A tryptophan lies in the binding site on the SH3 domain of human VAV3, a guanine nucleotide exchange factor, and offers its broad aromatic face to a partner. Here that partner is a nanobody, mutated round by round, always from the best design so far, called the parent. Every complex is modelled and every binding outcome is a prediction from those models, not a measurement.

Target sequence: PGLPKMQVIRNYSGTPPPALHEGPPLQLQAGDTVELLKGDAHSLFWQGRNLASGEVGFFPSDAVKPCPC

Starting nanobody: QVQLVETGGGLVQPGGSLRLSCTASGFTSTYYIMNWVRQAPGKGLEWLSSIRSVNGATTYADSVKGRFTISRDNAKNTLYLQMNSLQPDDTAVYFCARLVLSSSSPPAMYWGQGTQVTVSS

The predicted pose of the binder on its target:
């Protein structure tokens, strides 16, 4: 079992932006799968890898939901 | 050893209600999000609702908003899903899932075994 996989439930293209100390935004399309890399359960932003693009970045925690895939 | 156990599923008539329970044991982190997710026959997983551990903030999928209510009893380590106005397309296996997520450890997702809900006349 690897890191948790999350399903993207809405598009995200960098607005609102992550905090400056966090890092670059992660582009998301609804239906994408994100591997969750780091975060705090109460944070507005989490860090993940979009499996469709291979890119790593920060995204709003409410843009994803659990995926047992 | 950690464990999540769902109970409360069963057969109910359209328009009926059920309350599902998910009892957690063995978990030590206070940083987590509890989730209800369902899988209808032949379909993918559908997220239904979440509750965050510290502030109790809840979110719901549009498909269940107004009919389902997530809640918890921290003293019993138990998560609930109250389901009202059930219809045949709510028929599914219902899973609870715990996302443990703190800045000091790798993220981890835990799943229960699921409980079957069948809505049929």

Numbering runs sequentially along each chain rather than by an antibody scheme. All mutations are in the binder, whose variable loops are CDR1, CDR2 and CDR3.

At the start, binder Ile33, Leu99 and Leu101 gather around that tryptophan, target Trp46. Binder Tyr31 and Val54 rest against target His42, while binder Arg52 and Leu101 hydrogen-bond to the backbone of target Ala41. Binder Met109 lies against target Pro4 and Pro66, and framework residues cover the target's C-terminal stretch.

Q: Could Val54→Ser/Met109→Glu boost binding to the target?

A: No, predicted binding falls sharply, and the parent stays. In the parent, Val54 in CDR2 touches target His42, and Met109 in CDR3 covers two target prolines. The mutant has no reliable placement, so its contacts are unknown. Putting a charge against nonpolar rings is plausibly costly, but the serine may share the blame.

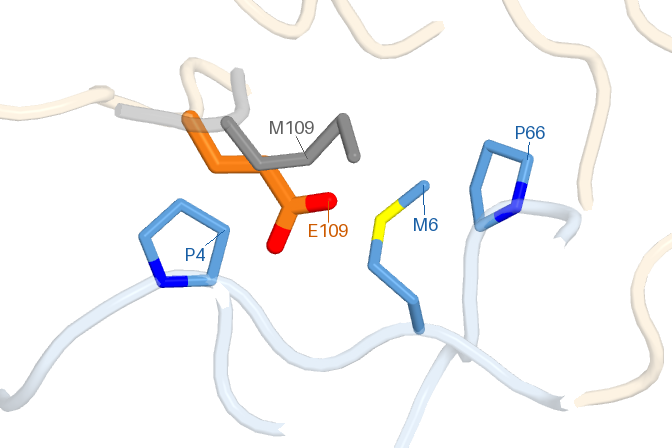
Met109→Glu beside target Pro4, Met6 and Pro66, with the old side chain gray, the new one orange and target residues blue. Dashes in these pictures mark polar contacts in a single prediction; some don't hold up in repeat predictions, and the text doesn't count them.

Q: Is Thr59→Trp bad news for binding?

A: Yes, the prediction is worse, and the mutation is dropped. Thr59 in CDR2 only grazes target Lys65, and with tryptophan there the model settles on no dependable pose. A bulky ring may be hard to fit at this spot, though there are no contacts to confirm it.

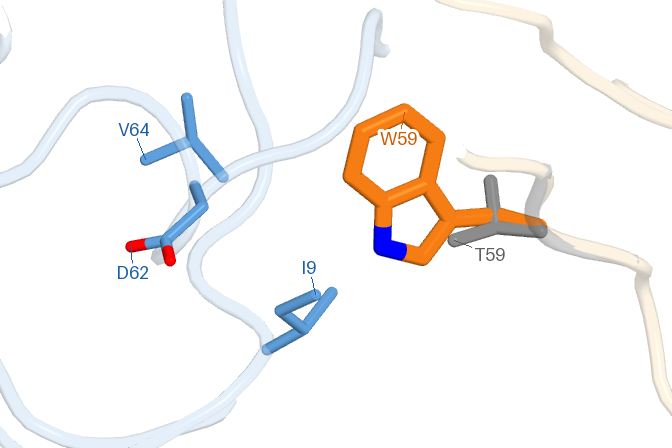
Thr59→Trp near target Ile9, Asp62 and Val64, with the old binder laid onto the new pose.

Q: Would Ala108→Lys/Met109→Leu help or hurt the interaction?

A: Probably hurt, by the prediction, so neither is kept. In CDR3, Lys108 brushes target Pro4 as lightly as alanine does, and Leu109 retains methionine's contacts with target Pro4 and Pro66. Elsewhere, binder Trp47 loses touch with target Pro66. That loss may matter, but it cannot be assigned to either mutation.

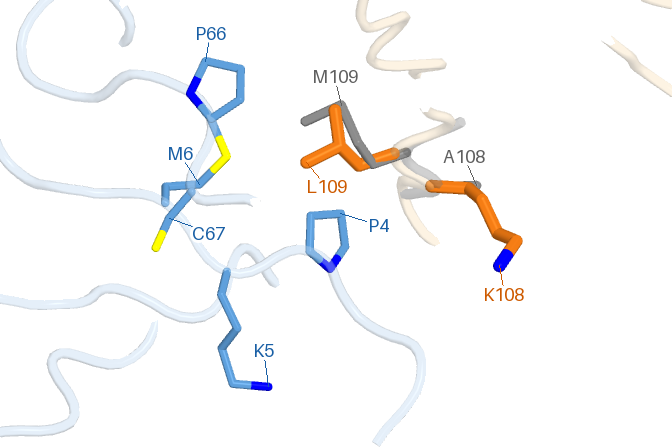
Ala108→Lys/Met109→Leu with target Pro4, Met6 and Pro66.

Q: Could Val54→Asn strengthen the nanobody's hold?

A: No, modelled binding is probably weaker, and valine stays. Asparagine gains a hydrogen bond to the backbone of target Ala41 but gives up valine's packing against target His42, which binder Tyr31 also leaves. The new bond seemingly does not repay uncovering the histidine ring.

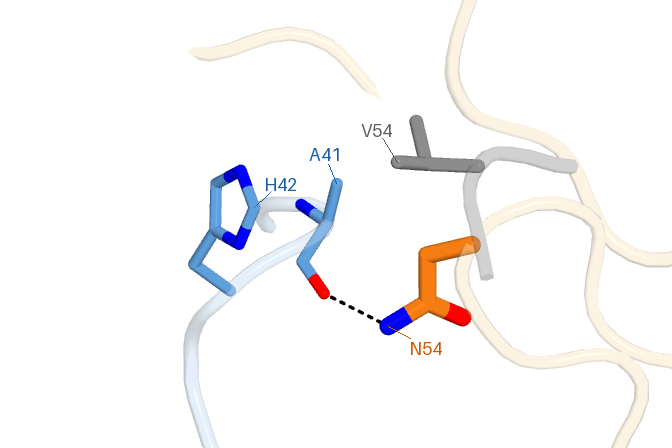
Val54→Asn beside target Ala41 and His42.

Q: Does Thr59→Tyr/Met109→Tyr spell bad news for the complex?

A: Yes, it is predicted to be far worse and is set aside. Large aromatic rings replace both the threonine near target Lys65 and the flexible methionine on target Pro4 and Pro66. No trustworthy pose emerges, so crowding at either position is only a guess.

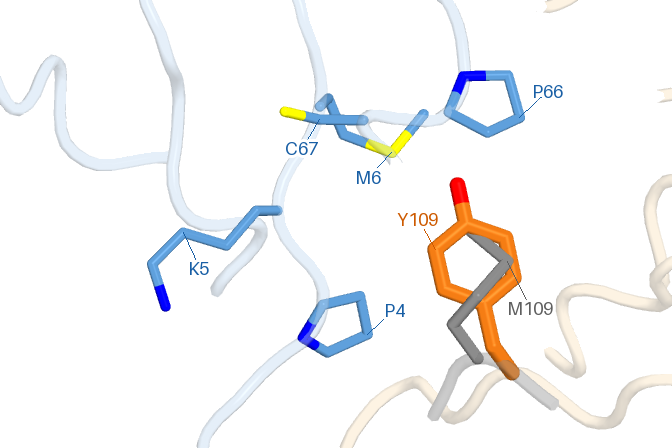
Met109→Tyr with target Pro4, Met6 and Pro66.

Q: Would Ser53→Asp/Thr59→Glu help or hurt?

A: Help, by a large predicted margin, and this design becomes the parent. Where threonine scarcely reaches target Lys65, Glu59 forms a salt bridge with it, despite lying near the like charge of target Asp62. Position 53, also in CDR2, has no steady target contact as serine or aspartate. The bridge is the likelier source of the gain, although the two mutations arrive together.

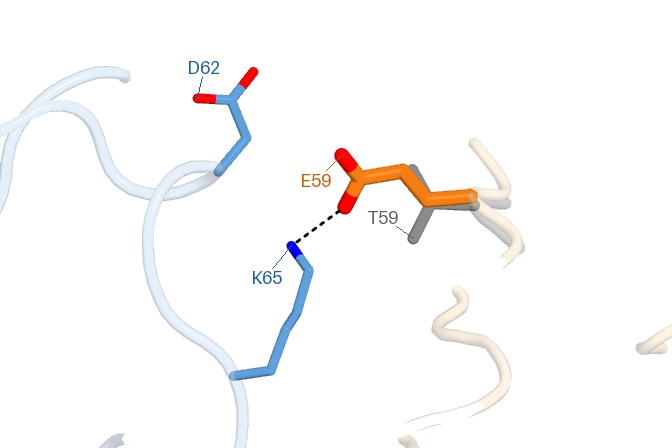
Thr59→Glu beside target Asp62 and Lys65.

Q: Could Ile33→Tyr improve binding?

A: No, computed binding weakens, and isoleucine stays. In this parent, Ile33 in CDR1 touches target Ala41 and Trp46, whereas tyrosine keeps only the tryptophan. Binder Arg52 trades its bond to the backbone of target Ala41 for more contact with target Ser61, and binder Glu59 loses its salt bridge. The larger ring appears to shift its neighbours away from useful partners.

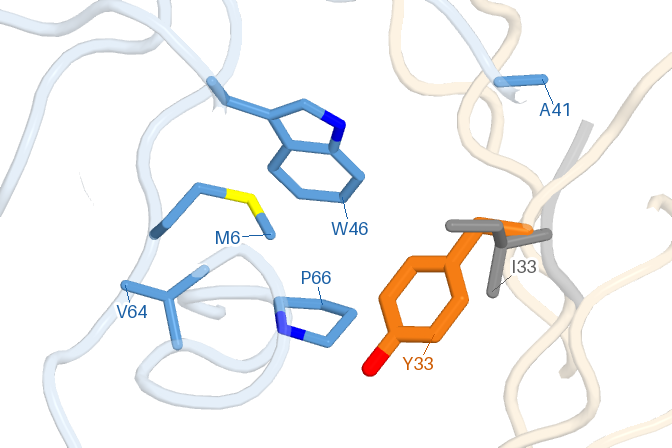
Ile33→Tyr among target Met6, Ala41, Trp46 and Pro66.

Q: Is Val54→Thr/Met109→Leu bad news for the interaction?

A: No, it is slightly good news in the prediction, and both are carried forward. Threonine, branched like valine, still rests on target His42, and leucine still covers target Pro4 and Pro66. Binder Trp111 gains contact with target Cys67. These conservative swaps may refine the fit, but neither can claim the small gain alone.

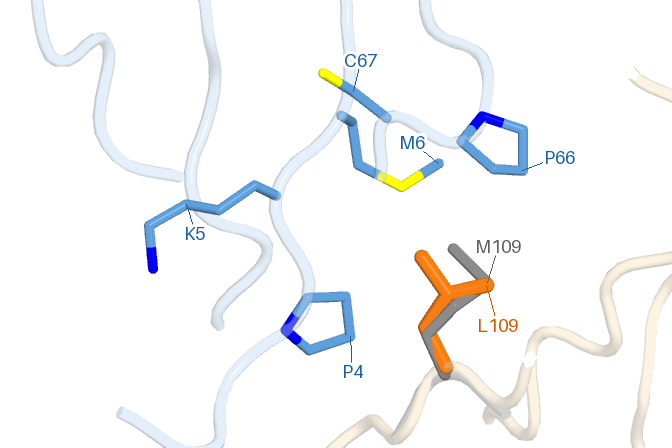
Met109→Leu beside target Pro4, Pro66 and Cys67.

Q: Would Thr54→Val/Glu59→Thr help or hurt binding?

A: Hurt, and heavily, according to the model, so the parent stands. Valine keeps the contact with target His42, but Thr59 merely skims target Lys65 and the salt bridge is gone. Binder Asp53 is still present and does not sustain the earlier gain, which strengthens the case for Glu59.

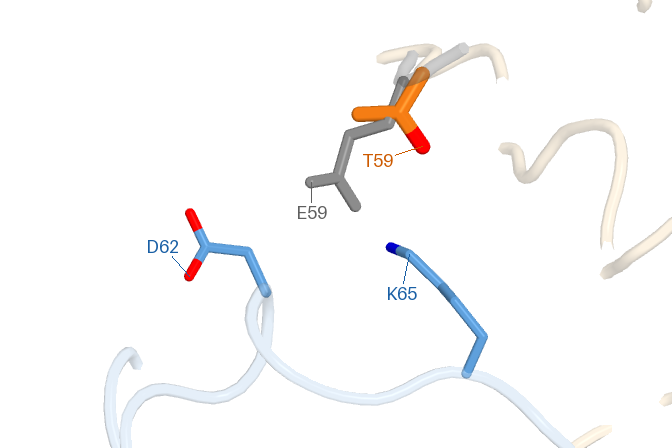
Glu59→Thr beside target Asp62 and Lys65.

Q: Could Glu59→Asp/Pro107→Phe tighten the complex?

A: No, expected binding drops steeply, and neither is kept. The shorter Asp59 still bridges to target Lys65. In CDR3, Phe107 leaves proline's contact with target Leu37 and reaches target Gly39 and Trp46. Meanwhile binder Leu101 loses its packing against target Leu36 and Gly39 and its backbone bond to target Ala41. The phenyl ring may be displacing that leucine, though a cost from the shorter acid cannot be excluded.

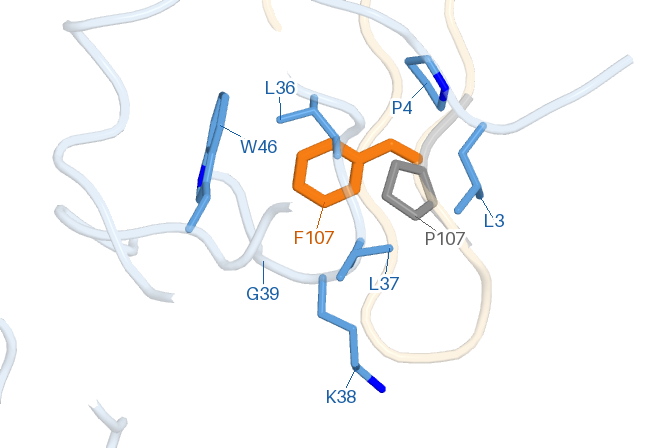
Pro107→Phe among target Pro4, Leu36, Leu37, Gly39 and Trp46.

Q: Is Glu59→Thr/Ala108→Lys bad news for the nanobody's grip?

A: Yes, very bad news in the prediction, and the parent remains. Thr59 hydrogen-bonds to target Lys65, but a neutral hydroxyl is probably a poor substitute for an opposite charge. Lys108 makes only glancing contact with target Pro1 and Pro4. Binder Leu101 also loses its backbone bond to target Ala41, and binder Trp111 leaves target Pro66 and Cys67, so the damage may have several sources.

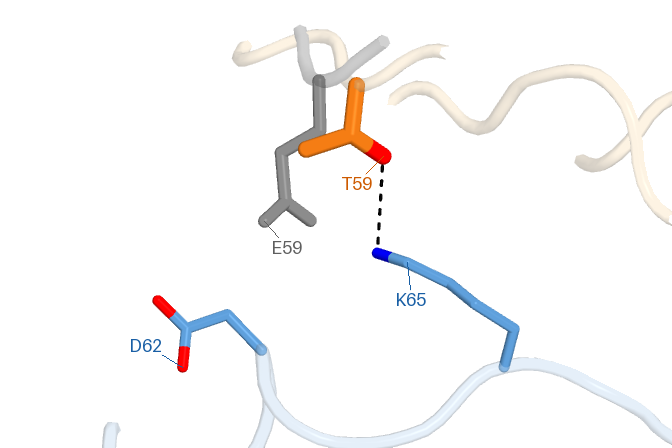
Glu59→Thr with target Asp62 and Lys65.

Q: Would Thr54→Ser/Leu109→Met help or hurt the interaction?

A: Hurt, the model says, and both are discarded. Serine still touches target His42, and methionine still touches target Pro4 and Pro66, so the direct contacts explain little. Binder Trp111 does lose target Cys67 and Pro68, which suggests a looser fit along the target's tail.

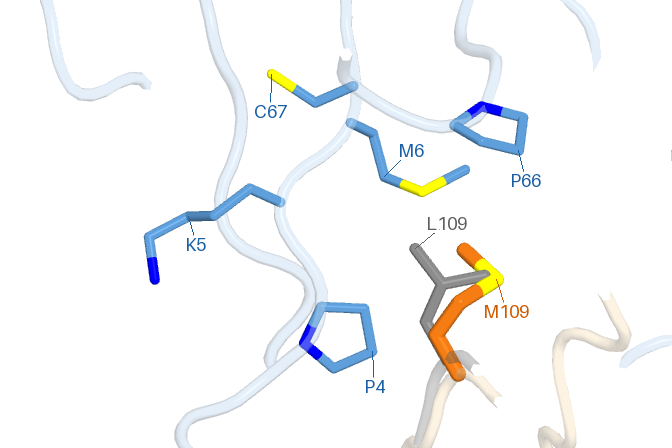
Leu109→Met beside target Pro4, Pro66 and Cys67.

Q: Could Thr54→Tyr boost binding?

A: Yes, predicted binding improves, and Tyr54 joins the parent. Tyrosine keeps the packing against target His42 and adds a hydrogen bond to that residue's backbone. As the only mutation, it earns the credit. A reasonable reading is that it supplies a polar bond while still covering the histidine, whereas asparagine exchanges one for the other.

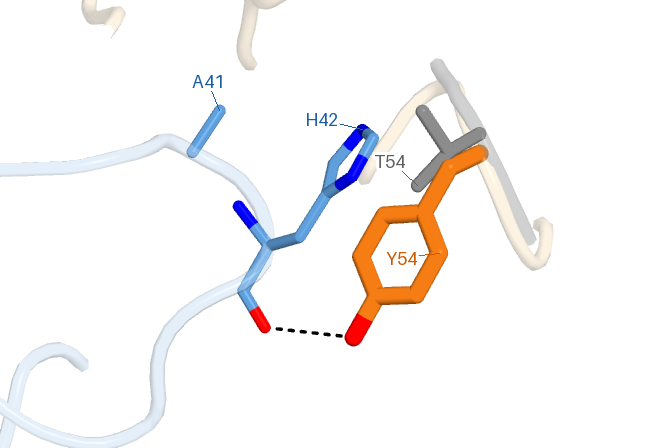
Thr54→Tyr beside target Ala41 and His42.

Q: Does Tyr54→Ser mean bad news for binding?

A: Yes, the computed outcome is worse, and tyrosine stays. Serine both touches and hydrogen-bonds to target His42, though the bond to its backbone is lost. A hydrogen bond as such therefore seems insufficient here, and tyrosine's broad surface or longer reach probably matters.

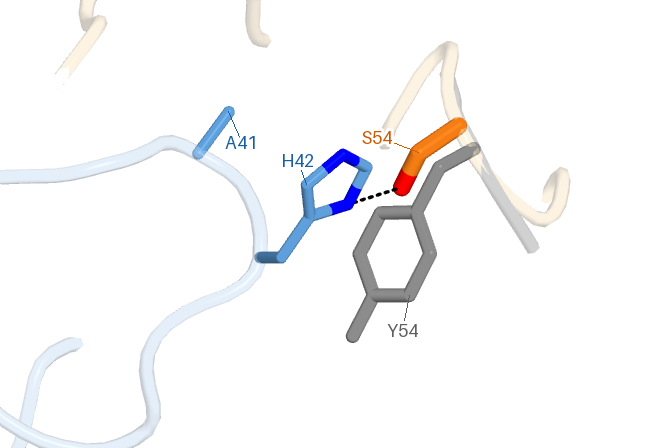
Tyr54→Ser with target Ala41 and His42.

Q: Would Tyr31→His help or hurt?

A: Help, slightly, in the prediction, and His31 is carried forward. Like tyrosine, this CDR1 histidine lies against target Asp40 and His42, and it adds a hydrogen bond to the aspartate. An imidazole ring is a good donor for an acidic partner, which may outweigh the contact lost between binder Trp47 and target Ile9.

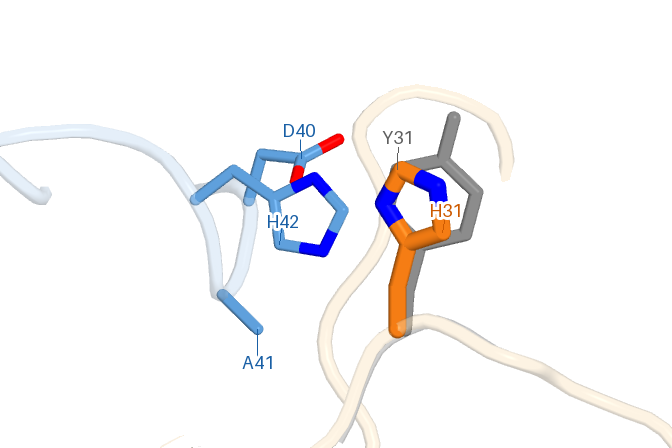
Tyr31→His beside target Asp40, Ala41 and His42.

Q: Could Glu59→Thr/Ala108→Lys strengthen binding in this newer parent?

A: No, modelled binding is far weaker, and the pair is dropped again. Thr59 has no lasting target contact, Lys108 hardly meets target Pro4, and binder Trp111 comes away from target Pro66 and Pro68. The gains around target His42 apparently cannot make up for these losses, of which the salt bridge is the leading suspect.

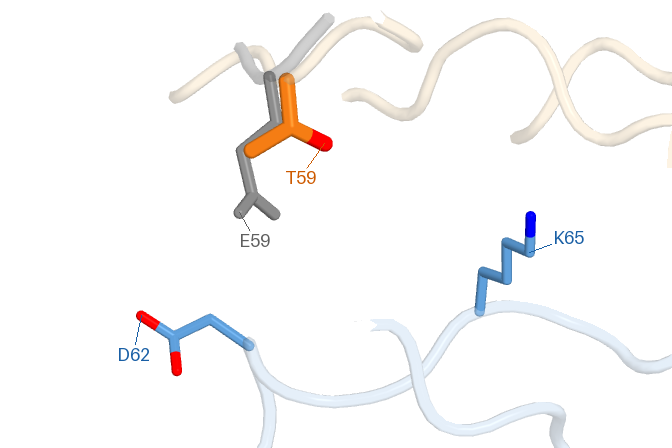
Glu59→Thr near target Asp62 and Lys65.

Q: Is Ser102→Gln/Pro107→Val bad news for the complex?

A: Yes, binding is predicted to suffer, so the parent is retained. Position 102 in CDR3 only grazes target Gly39 and Asp40 with either side chain. Val107 keeps target Pro4 and Leu36 but exchanges target Leu37 for Lys38. Binder Ser103 loses its backbone bond to target Gly39, and binder Trp111 loses target Pro68. Proline's rigid ring may help shape the loop, although the glutamine could also contribute.

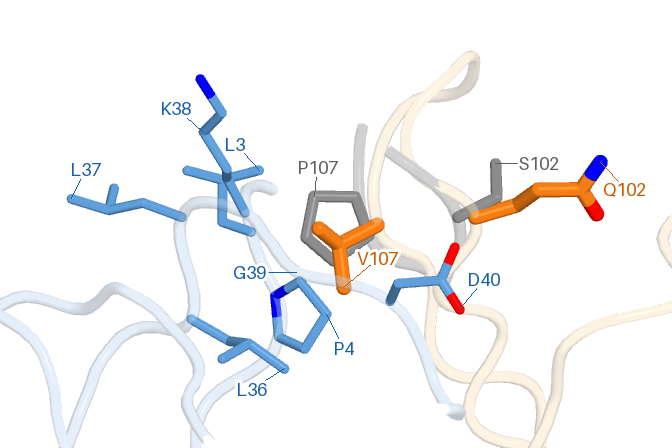
Ser102→Gln/Pro107→Val with target Pro4 and the stretch from Leu36 to Asp40.

Q: Would Arg52→Lys help or hurt the interaction?

A: Neither, really: predicted binding stays about level, and the parent keeps arginine. Arg52 in CDR2 hydrogen-bonds to target Ser61 and the backbone of target Ala41, while lysine only brushes the alanine. Binder Leu45 gains target Cys67, and binder Pro107 gains target Lys38. These may compensate, but the contacts do not clearly explain why losing the bonds costs so little.

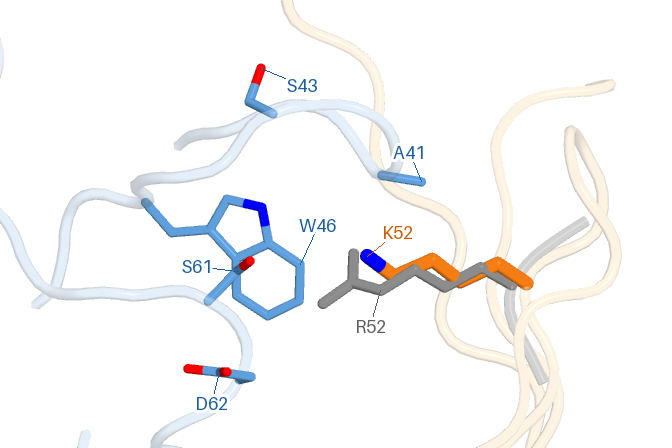
Arg52→Lys among target Ala41, Trp46, Ser61 and Asp62.

The best design overall carries Tyr31→His/Ser53→Asp/Val54→Tyr/Thr59→Glu/Met109→Leu. It is predicted to bind far better than the starting nanobody, and its interface is modelled with confidence.

Final nanobody: QVQLVETGGGLVQPGGSLRLSCTASGFTSTHYIMNWVRQAPGKGLEWLSSIRDYNGATEYADSVKGRFTISRDNAKNTLYLQMNSLQPDDTAVYFCARLVLSSSSPPALYWGQGTQVTVSS

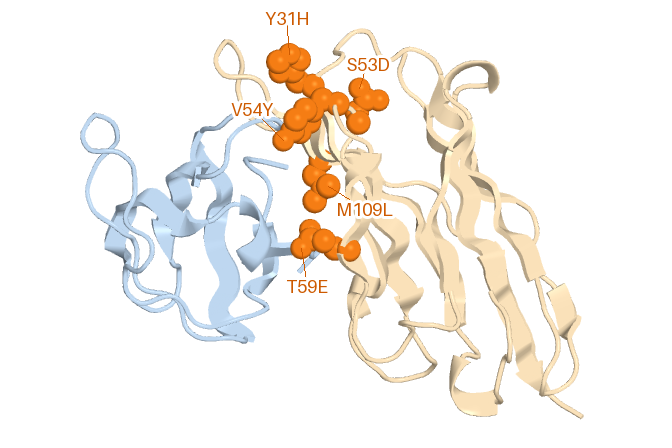
The whole final complex, with the target pale blue, the binder pale orange and the side chains that differ from the start as orange spheres.

Above all, the predictions favor glutamate at binder position 59, facing target Lys65. It is never changed alone, but the large gain includes its arrival, and every return to threonine comes with a large loss. Around target Asp40 and His42, they favor rings that can both pack and hydrogen-bond: tyrosine at binder position 54 and, by a smaller margin, histidine at 31. In the final model Tyr54 shows only its packing, so its surface may count for more than its bond.

The favored designs also keep an aliphatic core, with binder Ile33, Leu99 and Leu101 against target Trp46. Binder Pro107 rests on target Pro4 and Leu36, and the CDR3 backbone bonds to target Gly39 and Ala41. A nonpolar side chain such as leucine suits binder position 109, against target Pro4 and Pro66, while binder Trp111 covers the target's tail. Binder position 52 accepts arginine or lysine, and Asp53 has no demonstrated role of its own.

In the binder, the predictions argue against tyrosine at 33, tryptophan at 59, and serine or probably asparagine at 54. Glutamate or tyrosine at 109, lysine at 108 and replacements for Pro107 also look best avoided, though each is seen only alongside another mutation.